# Reading the interface between a minibinder and a redoxin domain

The target is a redoxin domain-containing protein from Chitinophagaceae, and the starting design is a helical minibinder. All structures and binding outcomes here are predictions, with no measured affinities behind them.

Target sequence: MKWLMVLLICGIGNSLWAQTPKQDPPYKKNPVLPELEIMQPDNSLLTRNQLKKQATLIMYFSPDCDHCIQQMDEMSKRMNDLKKLQVVMVTYQPMEQLVDFVKKYKLADHSNFKTGRDIKFQLPGFYQIKSLPYFALYDKDFKLITTFESNTKVDKILKAFRK

Starting design: MKDEVRRIAAESKQIADDYKARHGDIADAALLQMMYDSIKSGAKIVLKSPDGDPKAEEAFEEALETRRNMLERLEELAARQ

The predicted pose of the binder on its target:
């Protein structure tokens, strides 16, 4: 009886031999304005059904983020141009910081601006936010037009809305 | 109370830093950094306020809510992978 061949299989590649393709972020799979649960400074809840059927800019930010402050400084110079948009500013920070920010920029004087806390912390995962400020622009039918990461010139936002 | 706030802030920072060091997923690391930023903001309010200030306590409770919701969402994402 002859028995030949002991098969030696050295599996060495336990590295990254099957990186599955990353799935698209939720906002790309469902490119419609998401349901919102945003606590406003007056303790009322802002939901999608309470928004006007209008082009809508979501801005996710922090009141103490330098880039967000710089962005708001630029936007505050362009309030008349931004009147074409329903602007929804959303933060994860405590309400006290949001209230102070609203007072600083007099956002209550601009009826196209709404502000609130993302009380369930849903939007960062929905957009897979990597940096602030973060923007999502929707048309009047709440269909996604585009997103912007980090500081974005007002003219760029308005140009994208017109397209 | 203030000692507990400091402990929670340090714990939250360590959670965020450990994740960033191990995983490299930029979006998940950014989420944990936002969680810590909220805890840090709430902690600052408490530490600068008189003991028992209900407005300061509310701000920190809001930050704790954010942390709970973030950790719950990370569990959901891990279960899908």
């Amino acid at each position: 009886m002859k028995w030949l061949m002991v098969l030696l299989i050295c599996g060495i590649g336990n590295s990254l031999w099957a990186q599955t393709p990353k799935q698209d972020p939720p906002y790309k799979k469902n490119p419609v304005l998401p349901e919102l649960e945003i606590m406003q400074p007056d303790n009322s809840l802002l939901t999608r059904n309470q928004l006007k059927k209008q082009a809508t800019l979501i801005m996710y930010f922090s009141p103490d983020c330098d880039h967000c402050i710089q962005q708001m400084d630029e936007m505050s110079k362009r309030m008349n141009d931004l009147k074409k948009l329903q602007v929804v500013m959303v933060t994860y920070q405590p309400m006290e910081q949001l209230v102070d920010f609203v007072k600083k920029y007099k956002l209550a004087d601009h009826s196209n601006f709404k502000t609130g806390r993302d009380i369930k912390f849903q939007l960062p995962g929905f957009y897979q936010i990597k940096s602030l400020p973060y923007f999502a622009l929707y048309d009047k039918d709440f269909k996604l037009i585009t997103t912007f990461e980090s500081n974005t010139k007002v003219d760029k936002i308005l140009k994208a809305f017109r397209k | 109370m203030k000692d507990e706030v400091r402990r929670i802030a340090a714990e939250s920072k360590q959670i965020a830093d450990d994740y960033k060091a191990r995983h490299g997923d930029i979006a998940d690391a950014a989420l944990l950094q936002m969680m810590y930023d909220s805890i840090k903001s709430g902690a600052k309010i408490v530490l600068k306020s008189p003991d028992g200030d209900p407005k300061a306590e509310e701000a920190f409770e809001e930050a704790l809510e954010t942390r709970r919701n973030m950790l719950e969402r990370l569990e959901e994402l891990a279960a899908r992978q």

The binder sits on the target through its second and third helices. Along helix 2, Ala27 and Ala30 lie against target Lys130, while Leu31 and Met34 cover target Phe121 and Pro124. Further on, Ser38 hydrogen-bonds to the backbone of target Tyr92, and Ser41 to target Gln93 and Gln97. From helix 3, Glu62 forms a salt bridge with target Arg117, and Thr66 rests on target Phe121.

Each mutant is made from and compared with the parent, the best design so far. Mutations are always in the binder. Residues numbered above 81 belong to the target, as do lower ones explicitly marked as such.

## 1. Positions 34 and 38

Mutating methionine 34 to leucine and serine 38 to methionine is predicted to impair binding severely. Leu34 keeps most of the old hydrophobic contacts, trading target Ile129 for Leu132. Met38 still touches Tyr92 but has no hydroxyl to bond to its backbone. That lost bond is a plausible cause, though the two mutations are not separated.

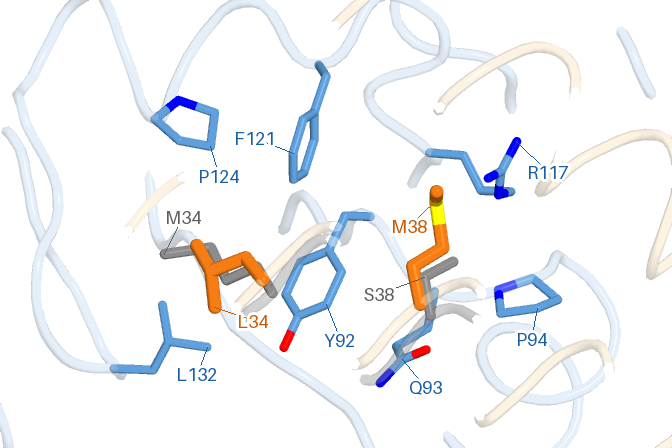
Methionine 34 to leucine and serine 38 to methionine near Tyr92 and Phe121, with old side chains gray, new ones orange and target residues blue. The close-ups each come from a single predicted structure, whose polar contacts are dashed; some don't hold up in repeat predictions, and the text doesn't count them.

## 2. Positions 27, 65 and 73

With alanine 27 to leucine, glutamate 65 to tyrosine and arginine 73 to glycine, predicted binding is reduced. Tyr65 gains packing against target Ile119, but position 27 lets go of Gln128 and Lys130. Glycine gives up only glancing contacts, although its flexibility may also destabilize helix 3.

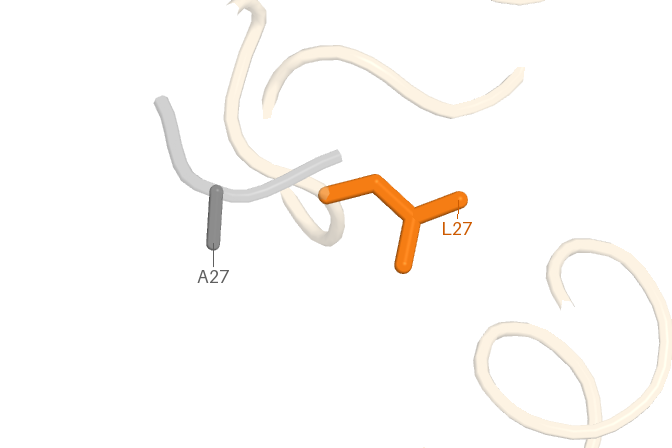
Alanine 27 to leucine, with the old binder overlaid on the new pose and no target residue near enough to draw.

## 3. Position 41

Serine 41 to leucine, on its own, is predicted to impair binding. Leucine lies against target Asp64, Gln93 and Gln97 but cannot replace the hydrogen bonds to the glutamines. The binder shifts, and its Glu62 loses the salt bridge to Arg117. This polar spot appears to suit a small hydrogen-bonding side chain.

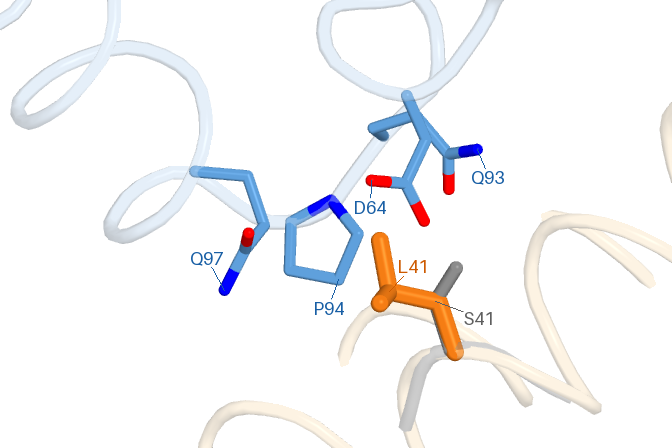
Serine 41 to leucine among target Asp64, Gln93, Pro94 and Gln97, with the old binder overlaid on the new pose.

## 4. Positions 37 and 69

Aspartate 37 to isoleucine with asparagine 69 to aspartate greatly reduces predicted binding. Ile37 only grazes target Tyr92. Asp69 pairs with Arg117 but gives up asparagine's hydrogen bond to the Ile119 backbone. The binder moves, taking Leu31 off Pro124 and Met34 off Phe121, and the new salt bridge apparently cannot compensate.

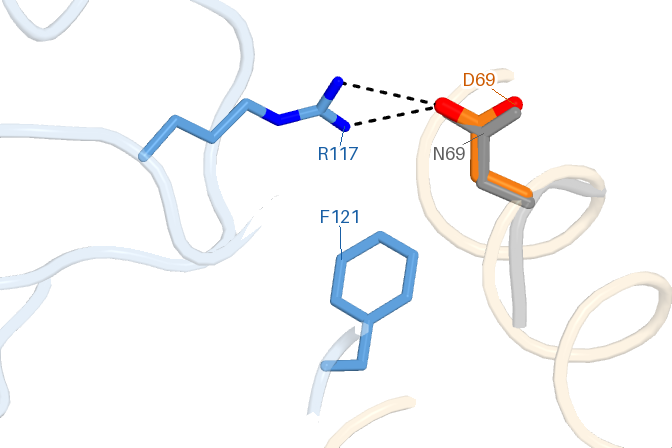
Asparagine 69 to aspartate beside target Arg117 and Phe121, with the old binder overlaid on the new pose.

## 5. Positions 37 and 62

This mutant combines aspartate 37 to methionine with glutamate 62 to arginine, and predicted binding falls sharply. No reliable pose emerges, so new contacts cannot be read. The parent's Glu62 pairs with target Arg117, and reversing its charge probably turns attraction into repulsion.

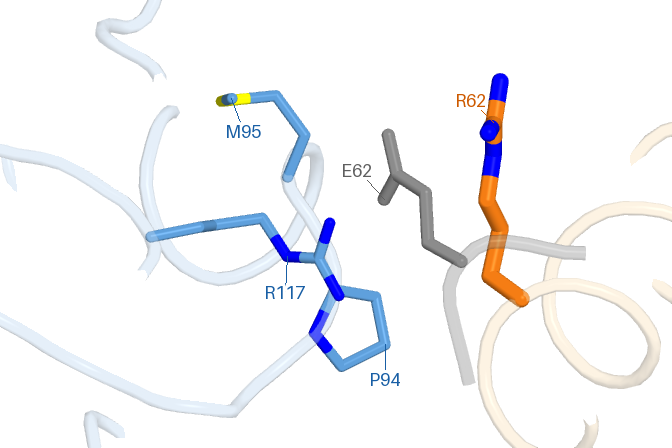
Glutamate 62 to arginine, with target Pro94, Met95 and Arg117.

## 6. Positions 27, 30 and 31

Alanine 27 to threonine, alanine 30 to histidine and leucine 31 to lysine leave predicted binding essentially unchanged, so the parent stays. His30 adds a hydrogen bond to the backbone of target Lys130, while Thr27 loses touch with that residue. Lys31 still covers Phe121 and Pro124, presumably with its aliphatic stem. Gains and losses may simply cancel.

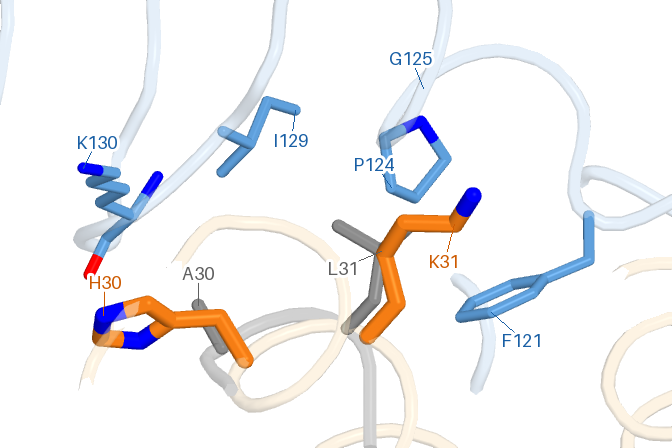
Leucine 31 to lysine and alanine 30 to histidine near target Phe121, Pro124 and Lys130.

## 7. Positions 25, 65 and 66

Together, aspartate 25 to tyrosine, glutamate 65 to arginine and threonine 66 to tyrosine are predicted to impair binding. Only Tyr66 engages steadily, leaving target Phe121 for Tyr92 and the stretch from Arg117 to Ile119. Meanwhile, binder Glu62 loses its hydrogen bond to the Met95 backbone and its packing against Arg117. The ring may gain contacts at its neighbor's expense.

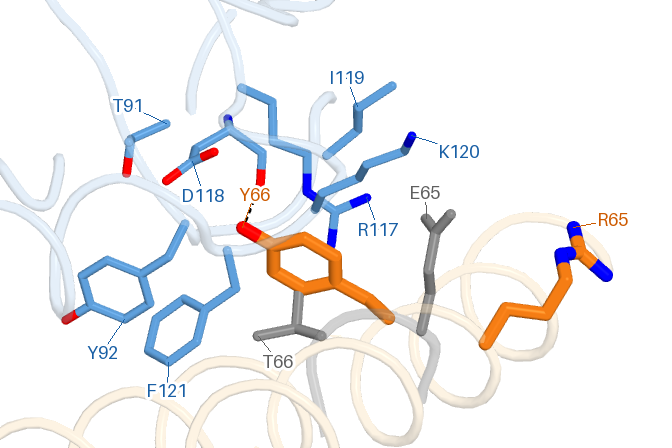
Threonine 66 to tyrosine and glutamate 65 to arginine near target Tyr92, Arg117, Asp118 and Ile119.

## 8. Positions 27 and 34

Mutating alanine 27 to proline and methionine 34 to leucine is predicted to improve binding, and this mutant becomes the parent. Pro27 rests on target Gln128 at the start of helix 2, where proline's rigidity is often well tolerated. Leu34 again trades Ile129 for Leu132, and binder Asp37 gains hydrogen bonds to Tyr92 and Gln93, despite approaching the like charge of target Asp64.

Those changes at 34 and 37 also occur in mutant 1. The contrast therefore suggests a cost from Met38, a benefit from Pro27, or both.

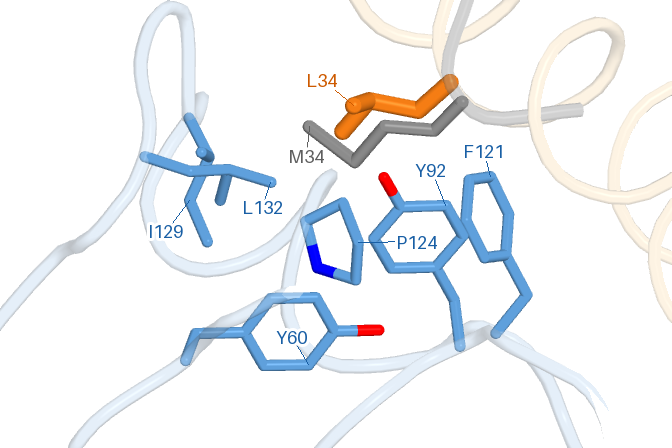
Methionine 34 to leucine among target Tyr92, Phe121, Pro124, Ile129 and Leu132.

## 9. Position 42

With glycine 42 to leucine alone, predicted binding is improved, and the mutation is carried forward. Glycine hardly reaches target Pro94, whereas leucine packs against its ring. Binder Leu31 and Met35 also settle onto Phe121 as Leu34 leaves it. Leucine probably helps by covering nonpolar surface, and perhaps by steadying helix 2.

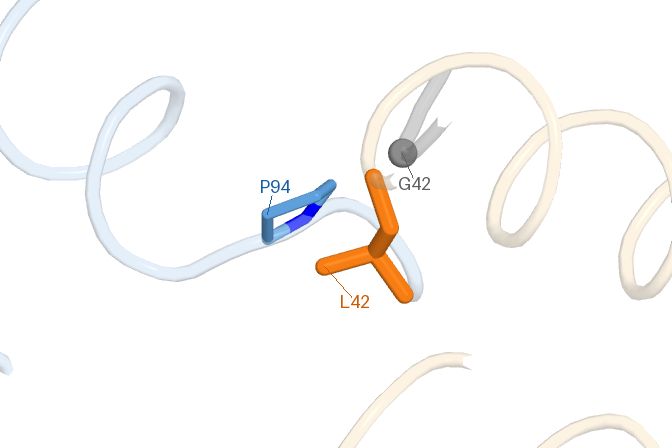
Glycine 42 to leucine beside target Pro94.

## 10. Positions 27, 69 and 73

Proline 27 to valine, asparagine 69 to tyrosine and arginine 73 to tyrosine are predicted to impair binding greatly. Val27 keeps target Gln128 but loses Lys130. The tyrosines find Lys120 and Gly125, while the parent's hydrogen bond from Arg73 to the Lys120 backbone disappears. The binder repositions, possibly to accommodate the rings, and its Met35 comes off Phe121.

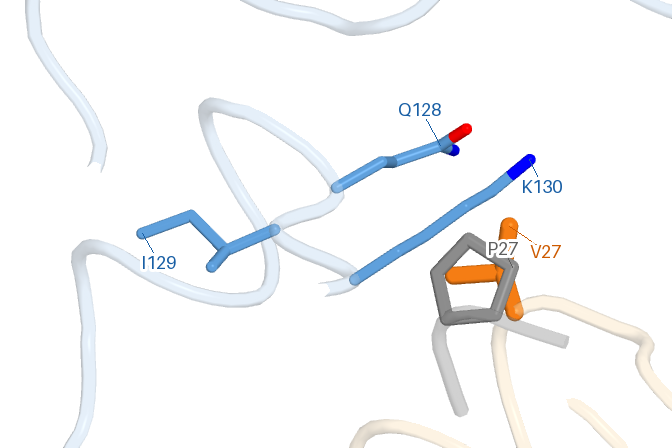
Proline 27 to valine beside target Gln128, Ile129 and Lys130.

## 11. Positions 31 and 34

After leucine 31 to phenylalanine and leucine 34 to tyrosine, predicted binding is much reduced. The binder can no longer be placed with confidence. In the parent, both leucines meet target Pro124, so a pair of aromatic rings may be more than that space can hold.

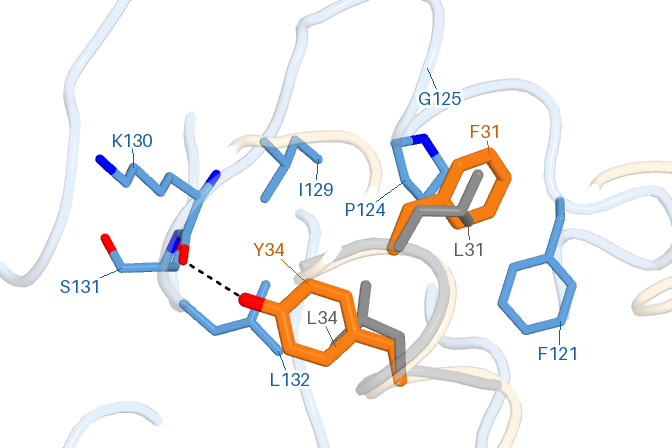
Leucine 34 to tyrosine and leucine 31 to phenylalanine, with target Phe121, Pro124 and Ile129.

## 12. Positions 25, 31 and 62

Here aspartate 25 to glycine, leucine 31 to arginine and glutamate 62 to arginine bring a large drop in predicted binding. The pose is too uncertain to interpret. In the parent, the Asp25 backbone bonds to target Lys130, Leu31 covers Phe121 and Pro124, and Glu62 pairs with Arg117. Any of these could matter, but the charge reversal echoes mutant 5.

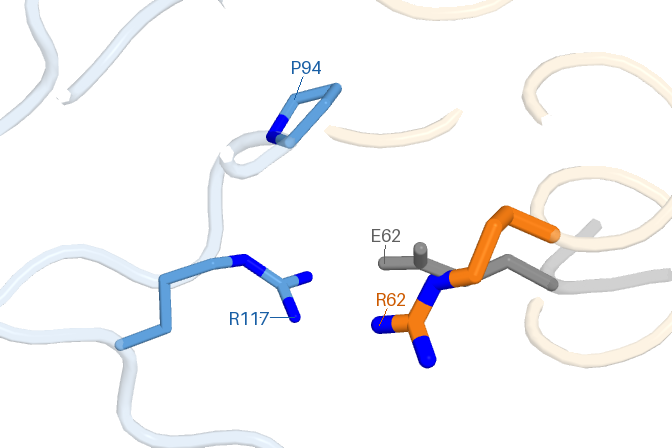
Glutamate 62 to arginine, with target Pro94 and Arg117.

## 13. Positions 17, 26 and 38

Aspartate 17 to glutamate, isoleucine 26 to threonine and serine 38 to valine reduce predicted binding. Positions 17 and 26 have little or no target contact before or after. Val38 touches Tyr92, Gln93, Pro94 and Phe121 but forfeits the hydrogen bond to the Tyr92 backbone. As in mutant 1, nonpolar packing seems a poor substitute.

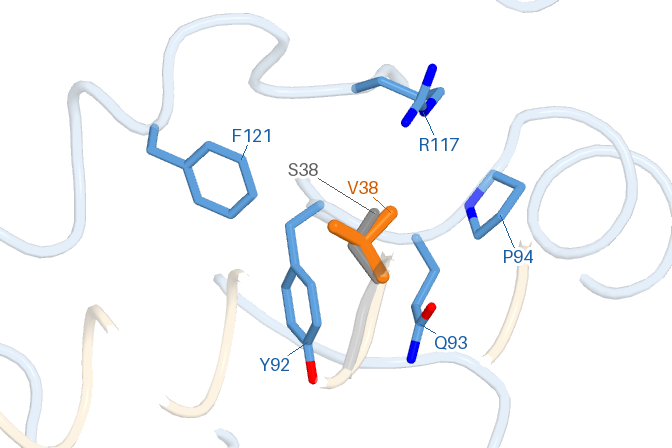
Serine 38 to valine among target Tyr92, Gln93, Pro94 and Phe121.

## 14. Positions 38 and 62

Pairing serine 38 to alanine with glutamate 62 to arginine is predicted to impair binding severely. There is no dependable pose, as with the earlier Arg62 mutants. Chemically, the pair removes both the hydroxyl that bonds to target Tyr92 and the carboxylate that holds Arg117.

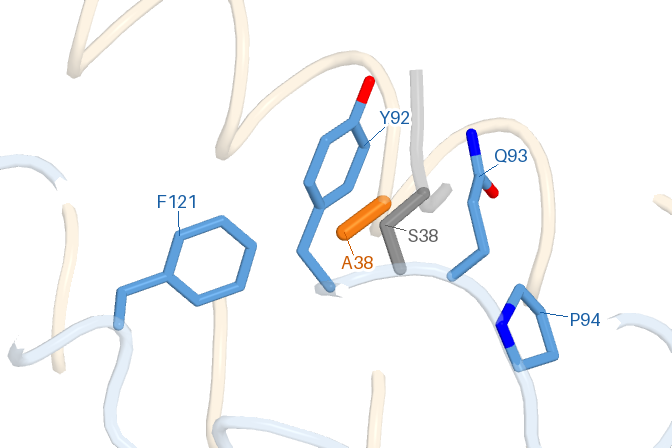
Serine 38 to alanine, with target Tyr92, Gln93, Pro94 and Phe121.

## 15. Positions 26, 37 and 62

With isoleucine 26 to phenylalanine, aspartate 37 to glutamate and glutamate 62 to aspartate, predicted binding is reduced. Phe26 reaches target Gln128 and Lys130, and Asp62 keeps the salt bridge. Glu37 escapes target Asp64 but drops the bond to Gln93, while binder Pro27 and Leu31 lose Lys130 and Phe121, respectively. These mixed changes single out no cause.

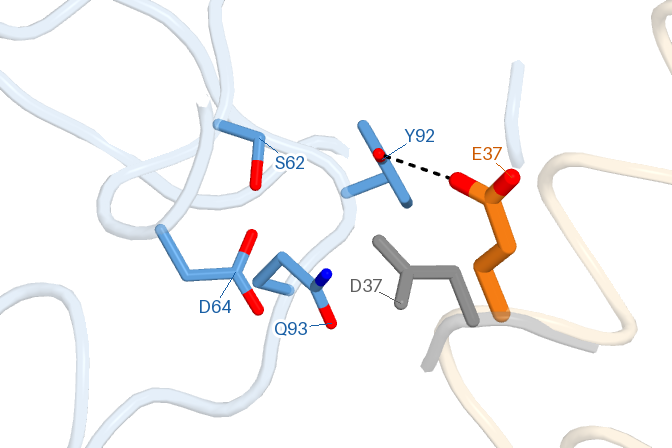
Aspartate 37 to glutamate near the target's Ser62, Asp64, Tyr92 and Gln93.

## 16. Positions 30, 38 and 46

Alanine 30 to phenylalanine, serine 38 to asparagine and valine 46 to isoleucine are predicted to improve binding, and all are kept. Where alanine meets only target Lys130, Phe30 lies along the loop from Ile129 to Leu132. Asn38 preserves the hydrogen bond to the Tyr92 backbone and adds packing against Phe121. Ile46 makes no stable target contact, so the other two are the likelier contributors, though none is tested alone.

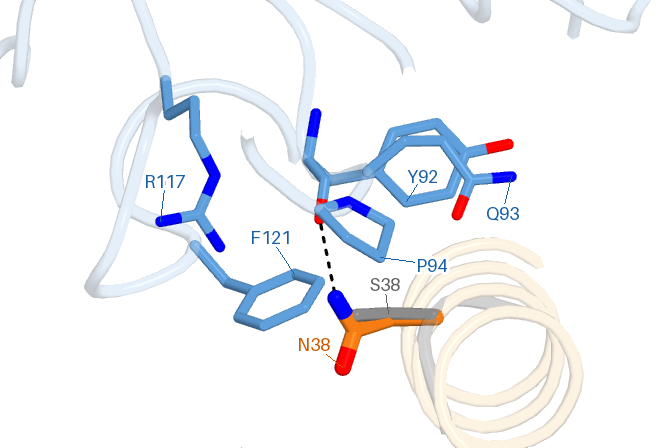
Serine 38 to asparagine near target Tyr92, Gln93, Pro94 and Phe121.

## The final design and what the target wants

Mutant 16 is the best design overall, with a confidently modelled interface and predicted binding far better than at the start. It carries Pro27, Phe30, Leu34, Asn38, Leu42 and Ile46, all in helix 2.

Final design: MKDEVRRIAAESKQIADDYKARHGDIPDAFLLQLMYDNIKSLAKIILKSPDGDPKAEEAFEEALETRRNMLERLEELAARQ

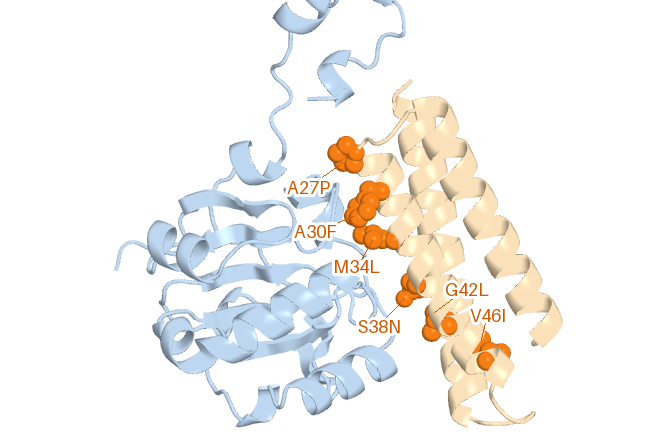
The final complex, with the target pale blue, the binder pale orange and side chains that differ from the start as orange spheres.

The predictions favor a helix that lays aliphatic side chains at 31, 34 and 35 across the target patch formed by Tyr92, Phe121 and Pro124, with binder Thr66 alongside. Proline at 27 and an aromatic ring at 30 appear to suit the target's Lys130 loop. Leucine at 42, covering target Pro94, is the one gain shown by a single mutation.

They also favor specific polar groups on the binder: serine or asparagine at 38 for the Tyr92 backbone, serine at 41 for Gln93 and Gln97, aspartate at 37 for Tyr92 and Gln93, and glutamate at 62 opposite Arg117.

They disfavor arginine at 62, nonpolar replacements at 37, 38 or 41, and aromatics at 31 and 34 together, although most of that evidence comes from combined mutations. In these models, extra bulk does best where it adds packing while leaving the polar contacts and the pose intact.